The starting design was a nanobody (VHH) aimed at the DUF5615 family PIN-like protein from Cyanophyceae; the target sequence used may be one domain of a longer protein. All structures and binding effects were computed with a model, and none was measured. Residues are numbered sequentially along each chain shown.

Target sequence: MSLRLLIDEDSQAKRLVELLRDAGHDVITAREADLMAKPDSLVLDYARQSGRLVLTKNSNDFNILHRADPNHPGILVVY

Starting nanobody sequence: QVQLQESGGGLVQAGGSLRLSCAASGIISDVLALAWYRQTPGKQRERIAIISAFGKINYVDSVKGRFTISRDDAKNTMYLQMNSLIPEDTAVYYCNLLEIVDFQFEFFWGRGTQVTVSS

Predicted starting complex, target first:
């Protein structure tokens, strides 16, 4: 099953984006969504409204937001 | 933990064929993609073929029509059929697996197998 992903600004490595798209996943970056330098809460709101998993290098900030409002598709971590 | 082992490399004449295998062992969960890379000395490792869990396949132009990636889920094995080989295909070939484990992307690499194509 293909994933629908929003890649957080900290995780926008060009090679990772190309790999995921070549594998048939539906990827939008924070830059493409006009979310650069936006608070993590707005990034998660966009993901919620668009039905996308958030892909991030720093899950701690997003985990705090998840516990406050778990109504979103989810968060994936890249290291 | 997933371990990957390539096999099937070797010396072959130009115009010949080889079939590479990548066997996966260990605990395998949500596979997002399987890929073949190759590397020649002094150059960065290049992804040449990729296949997703749902069968989406892509190749780089230099191997399209000559190489075929496939998978056998029952054997946890990925394959690369390489036909019409040319000396420029000489490289170490690596298999790569991307999966999700506990909400984290995990990349796993094999040790590589040498392919040498003589003219």

In its modelled pose, the nanobody lay across a helix of the target and the edge of a neighboring strand. CDR3 covered the strand side. There, Phe103 and Phe105 of the binder made backbone-to-backbone hydrogen bonds with the target's Val77, and the Phe105 ring sat among the target's Leu16, Leu20, Leu55, Leu76 and Val78. CDR2 covered the end of the helix, where Ile50 rested on Leu19, Asp22 and Ala23, and the Asn58 side chain hydrogen-bonded to the backbone of Asp22. Phe54 reached the loop residues Met1, Ser2 and Gly24. From the framework, Arg47 formed a salt bridge with the target's Asp22, and Gln44 hydrogen-bonded to its Arg15. Leu32 in CDR1 lay against Leu3. Each design below is compared with the parent, the best design so far.

## Design 1: N58L + I100F

This design combined a CDR2 swap, N58L, with a CDR3 swap, I100F. It ranked lower than the parent, which was kept. In the parent, the Asn58 side chain hydrogen-bonded to the backbone of the target's Asp22, while Ile100 lay against Leu76. Neither new side chain could be placed reliably in the model, so their contacts are unknown. Leucine's side chain cannot hydrogen-bond, which may have cost the design its hold on Asp22.

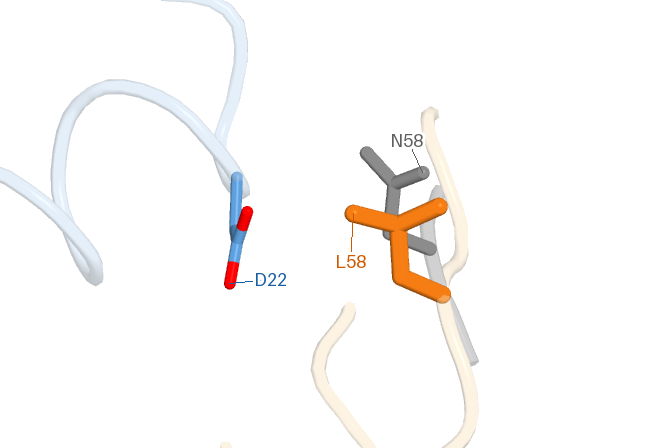
Close-up of N58L beside the target's Asp22, with the old side chain in gray, the new one in orange and the target in blue. Here and below, any dashes link polar atoms that lie close in one sampled model; the text goes by what most predictions agree on, which may be fewer bonds.

## Design 2: F54E + V101S + D102G + Q104R

Four swaps were made together: F54E in CDR2, and V101S, D102G and Q104R in CDR3. The design was predicted to bind more tightly than the parent and replaced it. Phe54 had rested on the target's Met1, Ser2 and Gly24; the Glu54 side chain instead hydrogen-bonded to the backbone of Met1 and Ser2 while still touching Met1. Arg104 kept the contact with Tyr79 that Gln104 had made. Residue 101 had no steady contact before or after, and Gly102 only grazed Leu76. The binder's Asp30 and Leu32 also came to rest on Met1, and Phe103 on Val77. The polar glutamate probably suited the exposed backbone at the start of the target chain, but the four swaps were not separated.

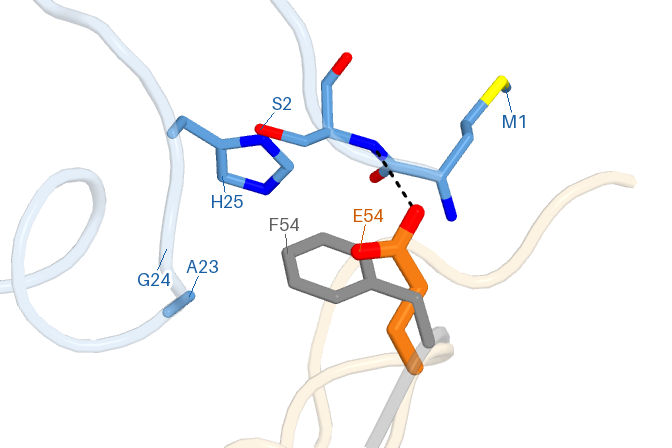
Close-up of F54E near the target's Met1, Ser2, Ala23, Gly24 and His25.

## Design 3: K56E + I100M

The swaps here were K56E in CDR2 and I100M in CDR3. The result was weaker predicted binding than the parent, which stayed in place. Lys56 had lain against the target's Gly24; Glu56 made only fleeting contact with Gly24 and Asp22. Met100 kept Ile100's contact with Leu76 and added Met1 and Leu3, yet this did not rescue the design. One plausible reason is that Glu56 placed a negative charge near the negatively charged Asp22.

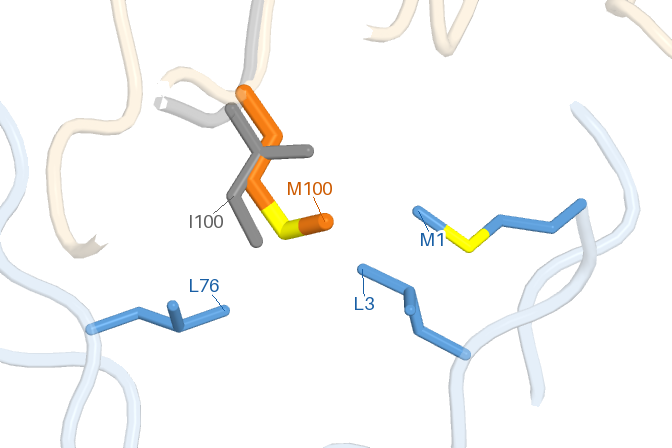
Close-up of I100M near the target's Met1, Leu3 and Leu76.

## Design 4: N58S + F105Y + E106W + F107Y

This design joined N58S in CDR2 to three consecutive CDR3 swaps, F105Y, E106W and F107Y. It ranked far lower than the parent and was dropped. The parent's Phe105 sat among the target's Leu20, Leu55, Leu76 and Val78, with its backbone hydrogen-bonded to Val77 and Tyr79. Glu106 lay on Tyr79, Phe107 on Leu16 and Leu19, and Asn58 held Asp22. The model gave no trustworthy position for any of the four replacements. Tyrosine's added hydroxyl may have been poorly suited to the greasy surroundings of Phe105, though the contacts cannot show which swap did the harm.

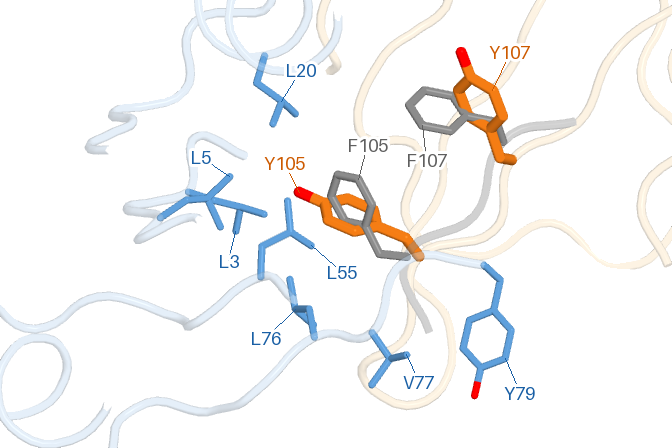
Close-up of F105Y and F107Y, laid onto the earlier design's pose, near the target's Leu3, Leu5, Leu20, Leu55, Leu76, Val77 and Tyr79.

## Design 5: I100W + F103E

Two CDR3 positions were changed, by I100W and F103E. Predicted binding was much weaker, and the parent was retained. Ile100 had touched the target's Leu76. Phe103 had lain on Val77 and Tyr79, with its backbone hydrogen-bonded to Val77. Neither Trp100 nor Glu103 had a dependable modelled position. Tryptophan is much larger than isoleucine and may not have fitted at position 100, but the two swaps cannot be told apart.

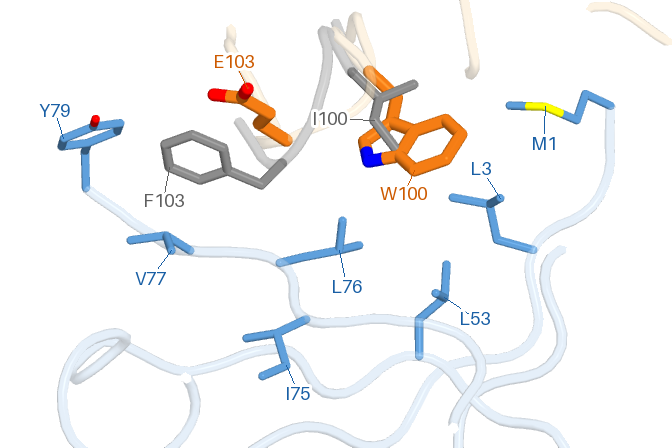
Close-up of I100W and F103E near the target's Met1, Leu3, Leu53, Ile75, Leu76, Val77 and Tyr79.

## Design 6: R104Y + F105W + E106P + F107T

Here four neighboring CDR3 residues were replaced through R104Y, F105W, E106P and F107T. The design fell far below the parent, which was carried on. In the parent, Arg104 and Glu106 both lay on the target's Tyr79, Phe105 filled the greasy patch and paired by backbone with Val77 and Tyr79, and Phe107 covered Leu16 and Leu19. The modelled positions of all four new residues were too uncertain to read. Proline stiffens the chain and lacks a backbone N–H, so it may have disturbed the pairing next to it.

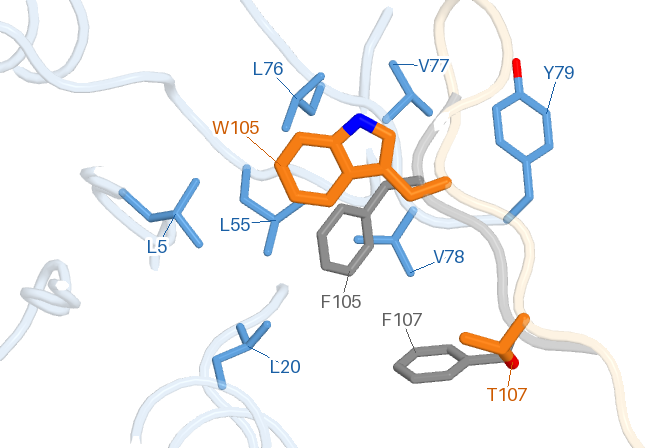
Close-up of F105W and F107T, laid onto the earlier design's pose, near the target's Leu5, Leu20, Leu55, Leu76, Val77, Val78 and Tyr79.

## Design 7: F103Y + E106R

This pair of CDR3 swaps was F103Y and E106R. It was predicted to bind more weakly, so the parent did not change. Tyr103 kept both the backbone hydrogen bond to the target's Val77 and the side-chain contact there, but lost Phe103's contact with Tyr79. Arg106 still lay on Tyr79, as Glu106 had, despite its opposite charge. These modest changes do not clearly explain the lower rank.

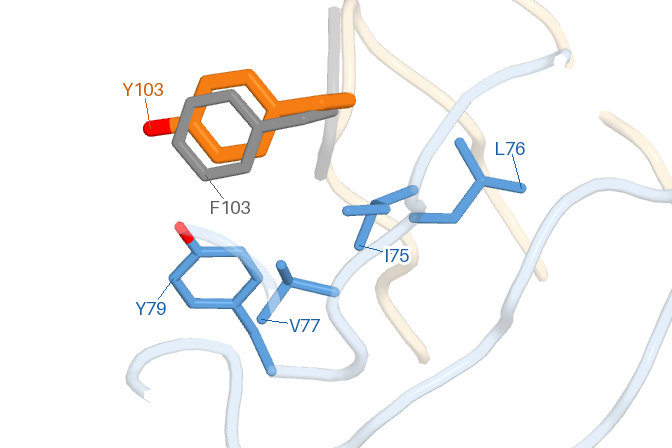
Close-up of F103Y near the target's Ile75, Leu76, Val77 and Tyr79.

## Design 8: N58Y + G102Y

A tyrosine was introduced in CDR2 by N58Y and another in CDR3 by G102Y. The design ranked far below the parent, which was kept. Asn58 had hydrogen-bonded through its side chain to the backbone of the target's Asp22, and Gly102 had only skimmed Leu76. Neither tyrosine was placed with confidence. Both swaps added considerable bulk, which may have been hard to accommodate, although the model does not show where any clash arose.

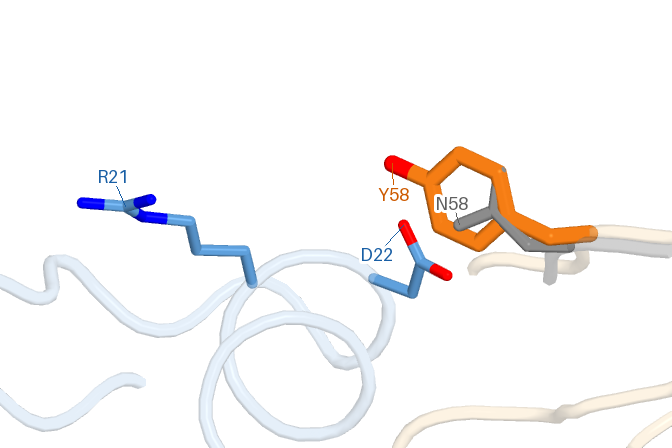
Close-up of N58Y near the target's Arg21 and Asp22.

## Design 9: K56D + L98F + F103Y + R104T

The four swaps were K56D in CDR2 and L98F, F103Y and R104T in CDR3. Predicted binding dropped sharply, and the parent remained. Before the change, Lys56 lay on the target's Gly24, Leu98 lightly touched Leu19 and Leu20, Phe103 met Val77 and Tyr79, and Arg104 covered Tyr79. None of the replacements could be located securely. Threonine is shorter than arginine and uncharged, so it may have covered Tyr79 less well, but any of the four could have contributed.

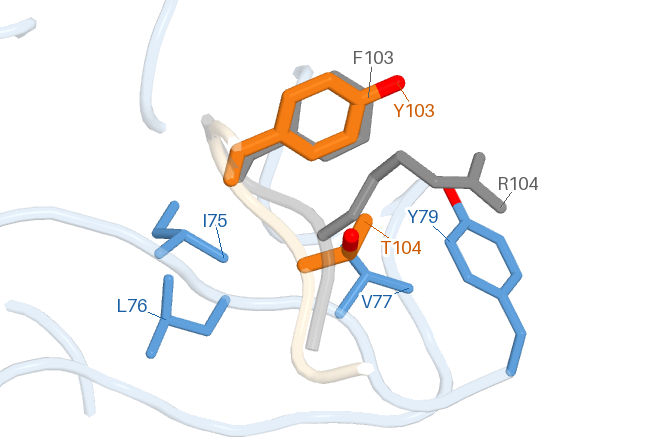
Close-up of F103Y and R104T near the target's Ile75, Leu76, Val77 and Tyr79.

## Design 10: S52P + K56R + L98F + F105L

This design changed CDR2 through S52P and K56R, and CDR3 through L98F and F105L. It, too, was ranked far lower than the parent and was not carried forward. Ser52 had rested on the target's Ala23, Lys56 on Gly24 and Leu98 lightly on Leu19 and Leu20, while Phe105 occupied the patch formed by Leu20, Leu55, Leu76 and Val78. The new contacts could not be judged, because the model was unsure of all four residues. Leucine lacks the aromatic ring of Phe105 and may have filled that patch less fully.

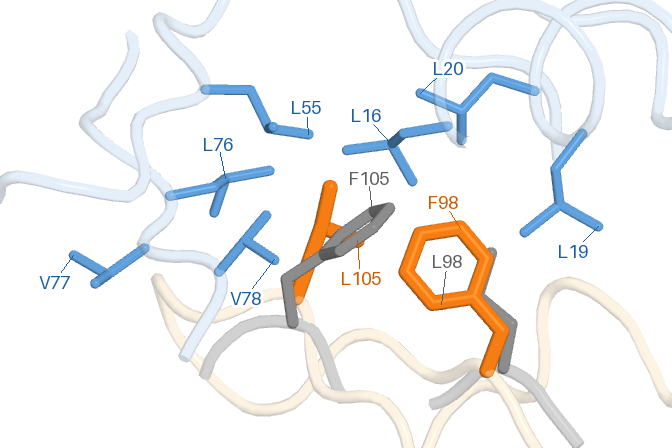
Close-up of L98F and F105L near the target's Leu16, Leu19, Leu20, Leu55, Leu76, Val77 and Val78.

## Design 11: E54W + R104W

Tryptophan was placed in CDR2 by E54W and in CDR3 by R104W. The design was predicted to bind far more weakly than the parent, which held its place. Glu54's side chain had hydrogen-bonded to the backbone of the target's Met1 and Ser2, and Arg104 had lain on Tyr79. Neither tryptophan had a reliable pose. The design exchanged two charged side chains for large, mostly greasy ones, a change that may have suited these loop contacts poorly.

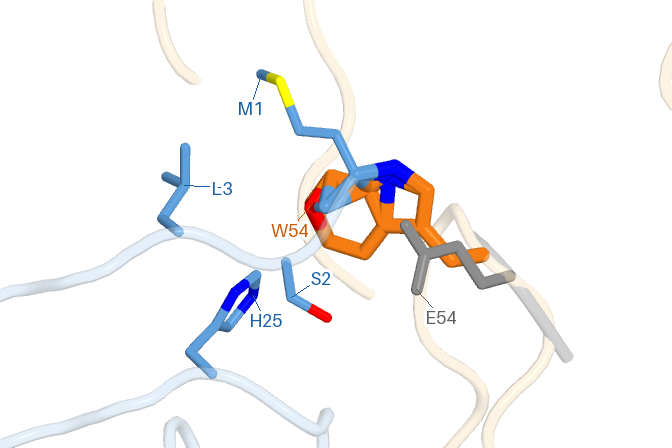
Close-up of E54W near the target's Met1, Ser2, Leu3 and His25.

## Design 12: N58K + F107D

The two swaps were N58K in CDR2 and F107D in CDR3. This design ranked far higher than the parent and took its place. Asn58's hydrogen bond to the backbone of the target's Asp22 gave way to a salt bridge between Lys58 and Asp22. Phe107 had covered Leu16 and Leu19; Asp107 instead formed a salt bridge with Arg15. Elsewhere, Leu32 gained a backbone hydrogen bond to His25, Ala33 reached Leu19, and Tyr37 hydrogen-bonded to Arg15, while Gln44 lost its bond to Arg15. Leu32 also left Met1, and Phe105 left Leu76. Pairing opposite charges at both sites probably helped, though how much each swap gave is unknown.

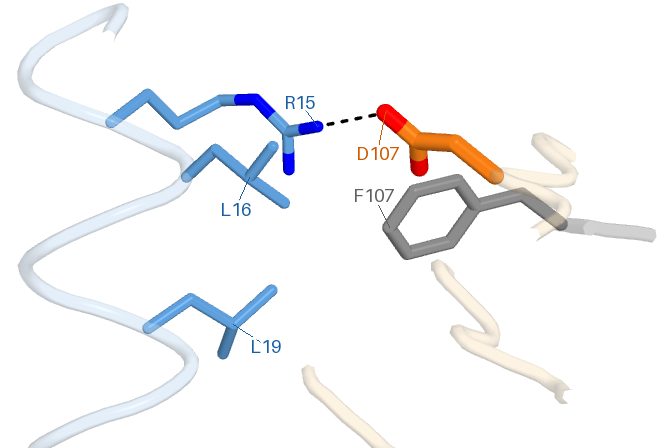
Close-up of F107D near the target's Arg15, Leu16 and Leu19.

## Design 13: D30S + G102T + F103M + F105L

D30S in CDR1 was combined with G102T, F103M and F105L in CDR3. The design ranked below the parent, which was kept. Ser30 touched the target's Met1 more lightly than Asp30 had, and Thr102 lost Gly102's slight contact with Leu76. Met103 kept the backbone hydrogen bond to Val77 but not the side-chain contact. Leu105 kept its backbone pairing and gained Leu76, yet lost Leu16 and Leu20. Leu32 also lost its backbone hydrogen bond to His25. The smaller, ringless Leu105 may have covered the target's helix less well, but the swaps were not separated.

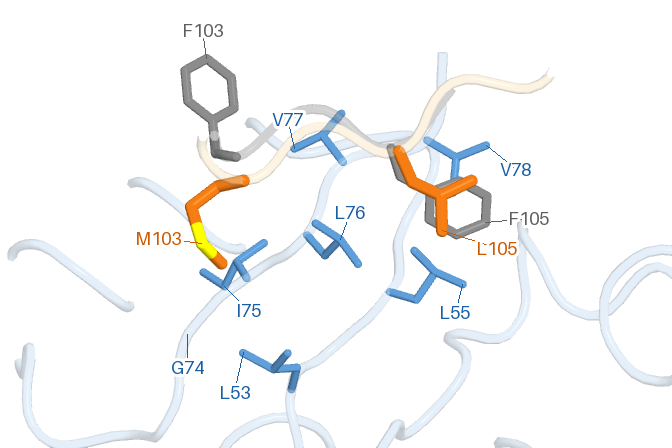
Close-up of F103M and F105L near the target's Leu53, Leu55, Gly74, Ile75, Leu76, Val77 and Val78.

## Design 14: F103K + E106D

Both swaps, F103K and E106D, lay in CDR3. The design was predicted to bind more tightly than the parent and became the new one. Lys103 kept the backbone hydrogen bond to the target's Val77 but gave up the side-chain contact Phe103 had made there. Asp106 touched Tyr79 more lightly than Glu106 had. The listed contacts became fewer, not richer, so they do not explain the gain, nor do they show which swap produced it.

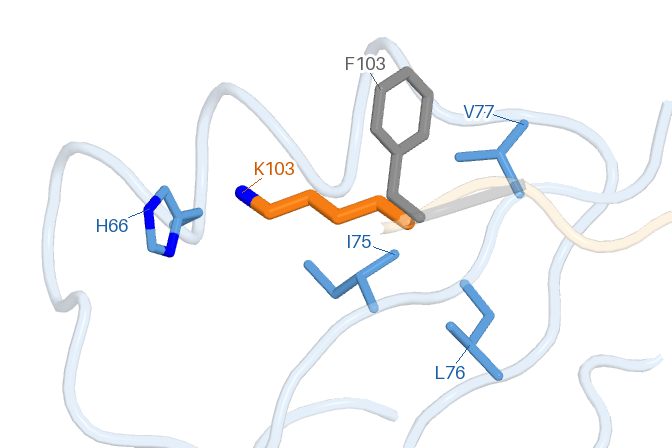
Close-up of F103K near the target's His66, Ile75, Leu76 and Val77.

## Design 15: E54M + F105W

E54M in CDR2 was paired with F105W in CDR3. The design came out far below the parent, which was retained. Met54 still touched the target's Met1 but lost the side-chain hydrogen bond that Glu54 had made to its backbone. Trp105 kept Leu16, Leu55 and Val78, gained Leu76 and held its backbone bond to Val77, but lost the one to Tyr79. Asp30 and Ile100 also let go of Met1, and Leu32 of His25. Methionine's side chain could not replace glutamate's polar contact, which may account for part of the loss.

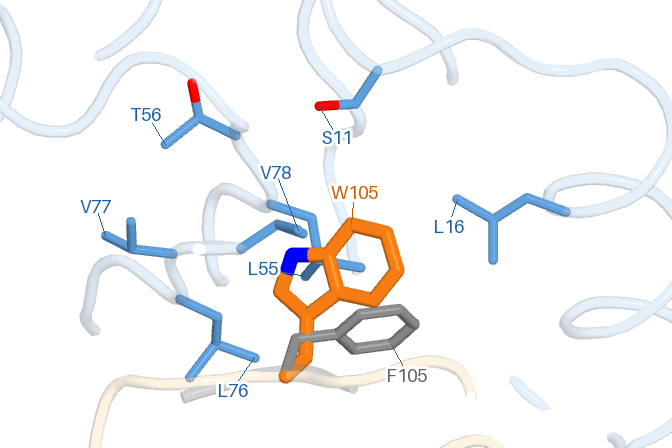
Close-up of F105W near the target's Ser11, Leu16, Leu55, Thr56, Leu76, Val77 and Val78.

## Design 16: F105L + D106E

Two adjacent CDR3 swaps were made, F105L and D106E, the second restoring the glutamate of earlier designs. Predicted binding was much weaker, and the parent stayed. Leu105 still touched the target's Leu55 and Val78 and kept its backbone bond to Val77, but lost Leu16 and the backbone bond to Tyr79. Glu106 had no lasting contact, where Asp106 had made a light one with Tyr79. Leu32's backbone bond to His25 and Ile100's contact with Met1 also disappeared. As a smaller side chain without a ring, leucine may again have filled the patch less completely.

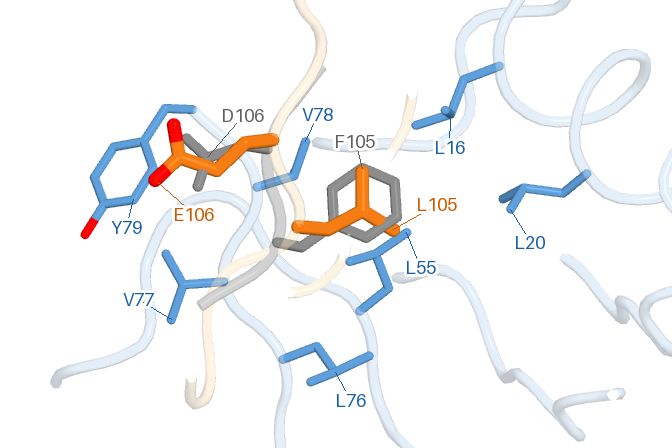
Close-up of F105L and D106E near the target's Leu16, Leu20, Leu55, Leu76, Val77, Val78 and Tyr79.

## Design 17: K103T + D107G

The CDR3 swaps this time were K103T and D107G. The design ranked far lower, leaving the parent unchanged. Thr103 kept the backbone hydrogen bond to the target's Val77. Gly107 had no steady contact, so Asp107's salt bridge with Arg15 was gone. Tyr37 also lost its hydrogen bond and side-chain contact with Arg15, and Ala33 its contact with Leu19, although Glu54 gained a side-chain hydrogen bond to the backbone of Ser2. Losing the negative charge opposite Arg15 is a likely contributor, but K103T may have added to the drop.

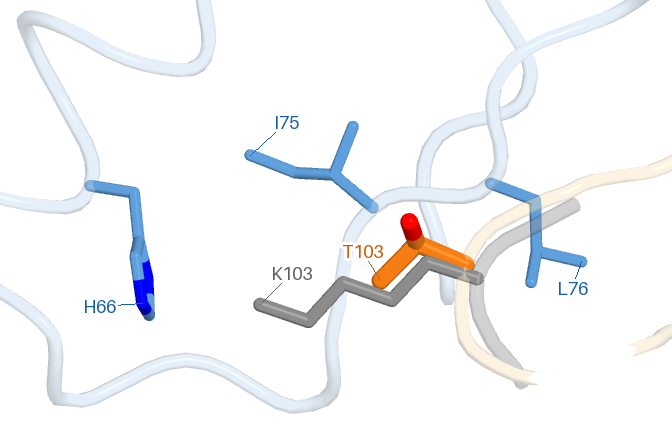
Close-up of K103T near the target's His66, Ile75 and Leu76.

## Design 18: R104P + F105W

This design made two neighboring CDR3 swaps, R104P and F105W. It was predicted to bind far more weakly than the parent, which was kept. Arg104 had lain on the target's Tyr79, while Phe105 had touched Leu16, Leu55 and Val78 and paired by backbone with Val77 and Tyr79. The model did not settle on a position for either new residue. Proline's rigidity may have been unwelcome beside that backbone pairing.

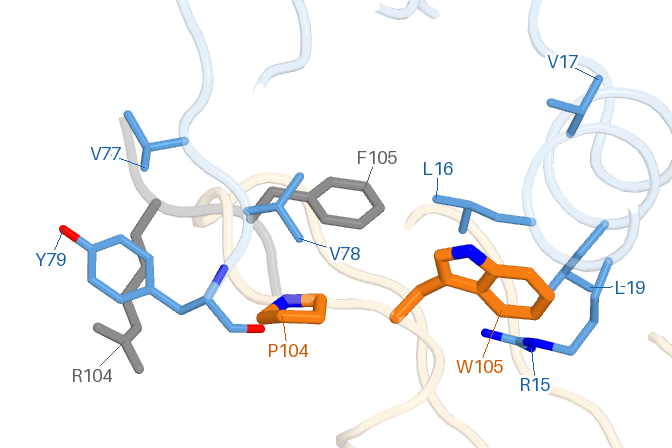
Close-up of R104P and F105W, laid onto the earlier design's pose, near the target's Arg15, Leu16, Val17, Leu19, Val77, Val78 and Tyr79.

## Design 19: L32G + R104Y

L32G in CDR1 was joined by R104Y in CDR3. The design ranked far below the parent. Leu32 had touched the target's Leu3, Leu20 and His25 and made a backbone hydrogen bond to His25; Gly32 made no steady contact. Tyr104 kept Tyr79 and added Val77. Asp30 gained a backbone-to-backbone bond with Met1, and Val31 reached Met1 and Leu3, but Ala33 lost Leu19 and Tyr37 lost Arg15. Glycine has no side chain with which to fill the space leucine had occupied, a probable part of the loss.

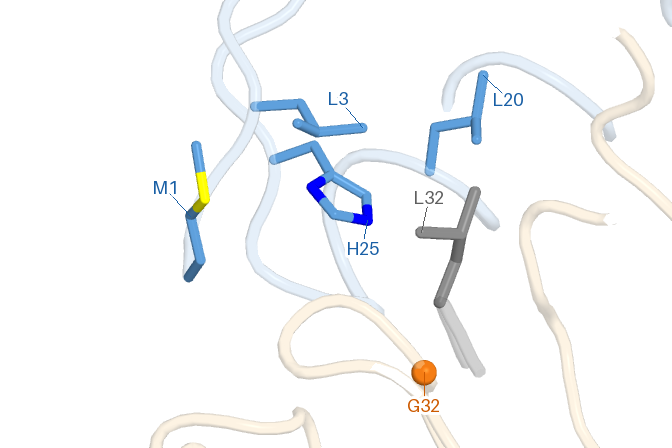
Close-up of L32G near the target's Met1, Leu3, Leu20 and His25.

## The best design

The parent at the end, and the best design overall, was the one made by F103K + E106D. It was predicted to bind far more tightly than the starting nanobody, from which it differs by F54E, N58K, V101S, D102G, F103K, Q104R, E106D and F107D.

Final nanobody sequence: QVQLQESGGGLVQAGGSLRLSCAASGIISDVLALAWYRQTPGKQRERIAIISAEGKIKYVDSVKGRFTISRDDAKNTMYLQMNSLIPEDTAVYYCNLLEISGKRFDDFWGRGTQVTVSS

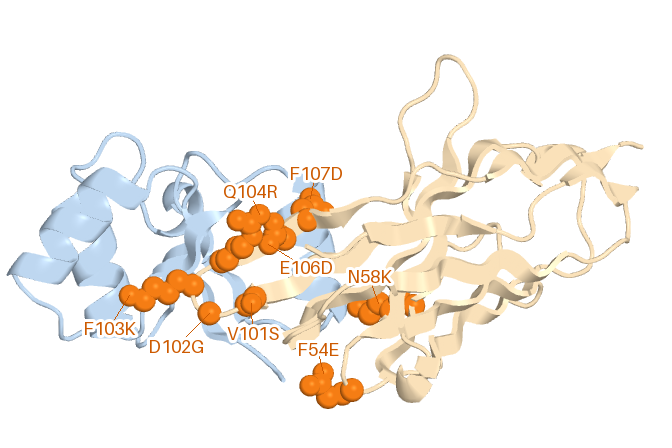
The whole final complex, with the target in pale blue, the binder in pale orange and the side chains that differ from the start as orange spheres.

## What this target wants from a binder

The predictions favor matching charges along the target's helix. Lysine at binder position 58 and aspartate at 107 face the target's Asp22 and Arg15, and they arrived together in a large predicted gain. Leucine, serine and tyrosine at 58, and tyrosine, threonine and glycine at 107, all appeared in designs that ranked lower. Arg47, never varied, also pairs with Asp22.

Between these charges, the target offers a greasy surface. Phenylalanine at 105 is favored there, since every design with tyrosine, tryptophan or leucine in its place ranked lower, though always alongside other swaps. Leu32, Leu98 and Ile100 also appear worth keeping, with the same caution. The backbone pairing of CDR3 with Val77 and Tyr79 is best left undisturbed, and proline at 104 or 106 is a risk.

Near the target's Met1, glutamate at 54 is favored over phenylalanine, tryptophan or methionine. Arginine at 104 suits Tyr79 better than the neutral residues tried. Lysine at 103 and aspartate at 106 came with a further gain that the contacts do not explain; glutamate, tyrosine, methionine and threonine at 103 all featured in weaker predictions. At 56, the predictions favor keeping lysine, although its contact was minor.

Because nearly every lesson comes from combined swaps, single changes to the best design would be the clearest next test.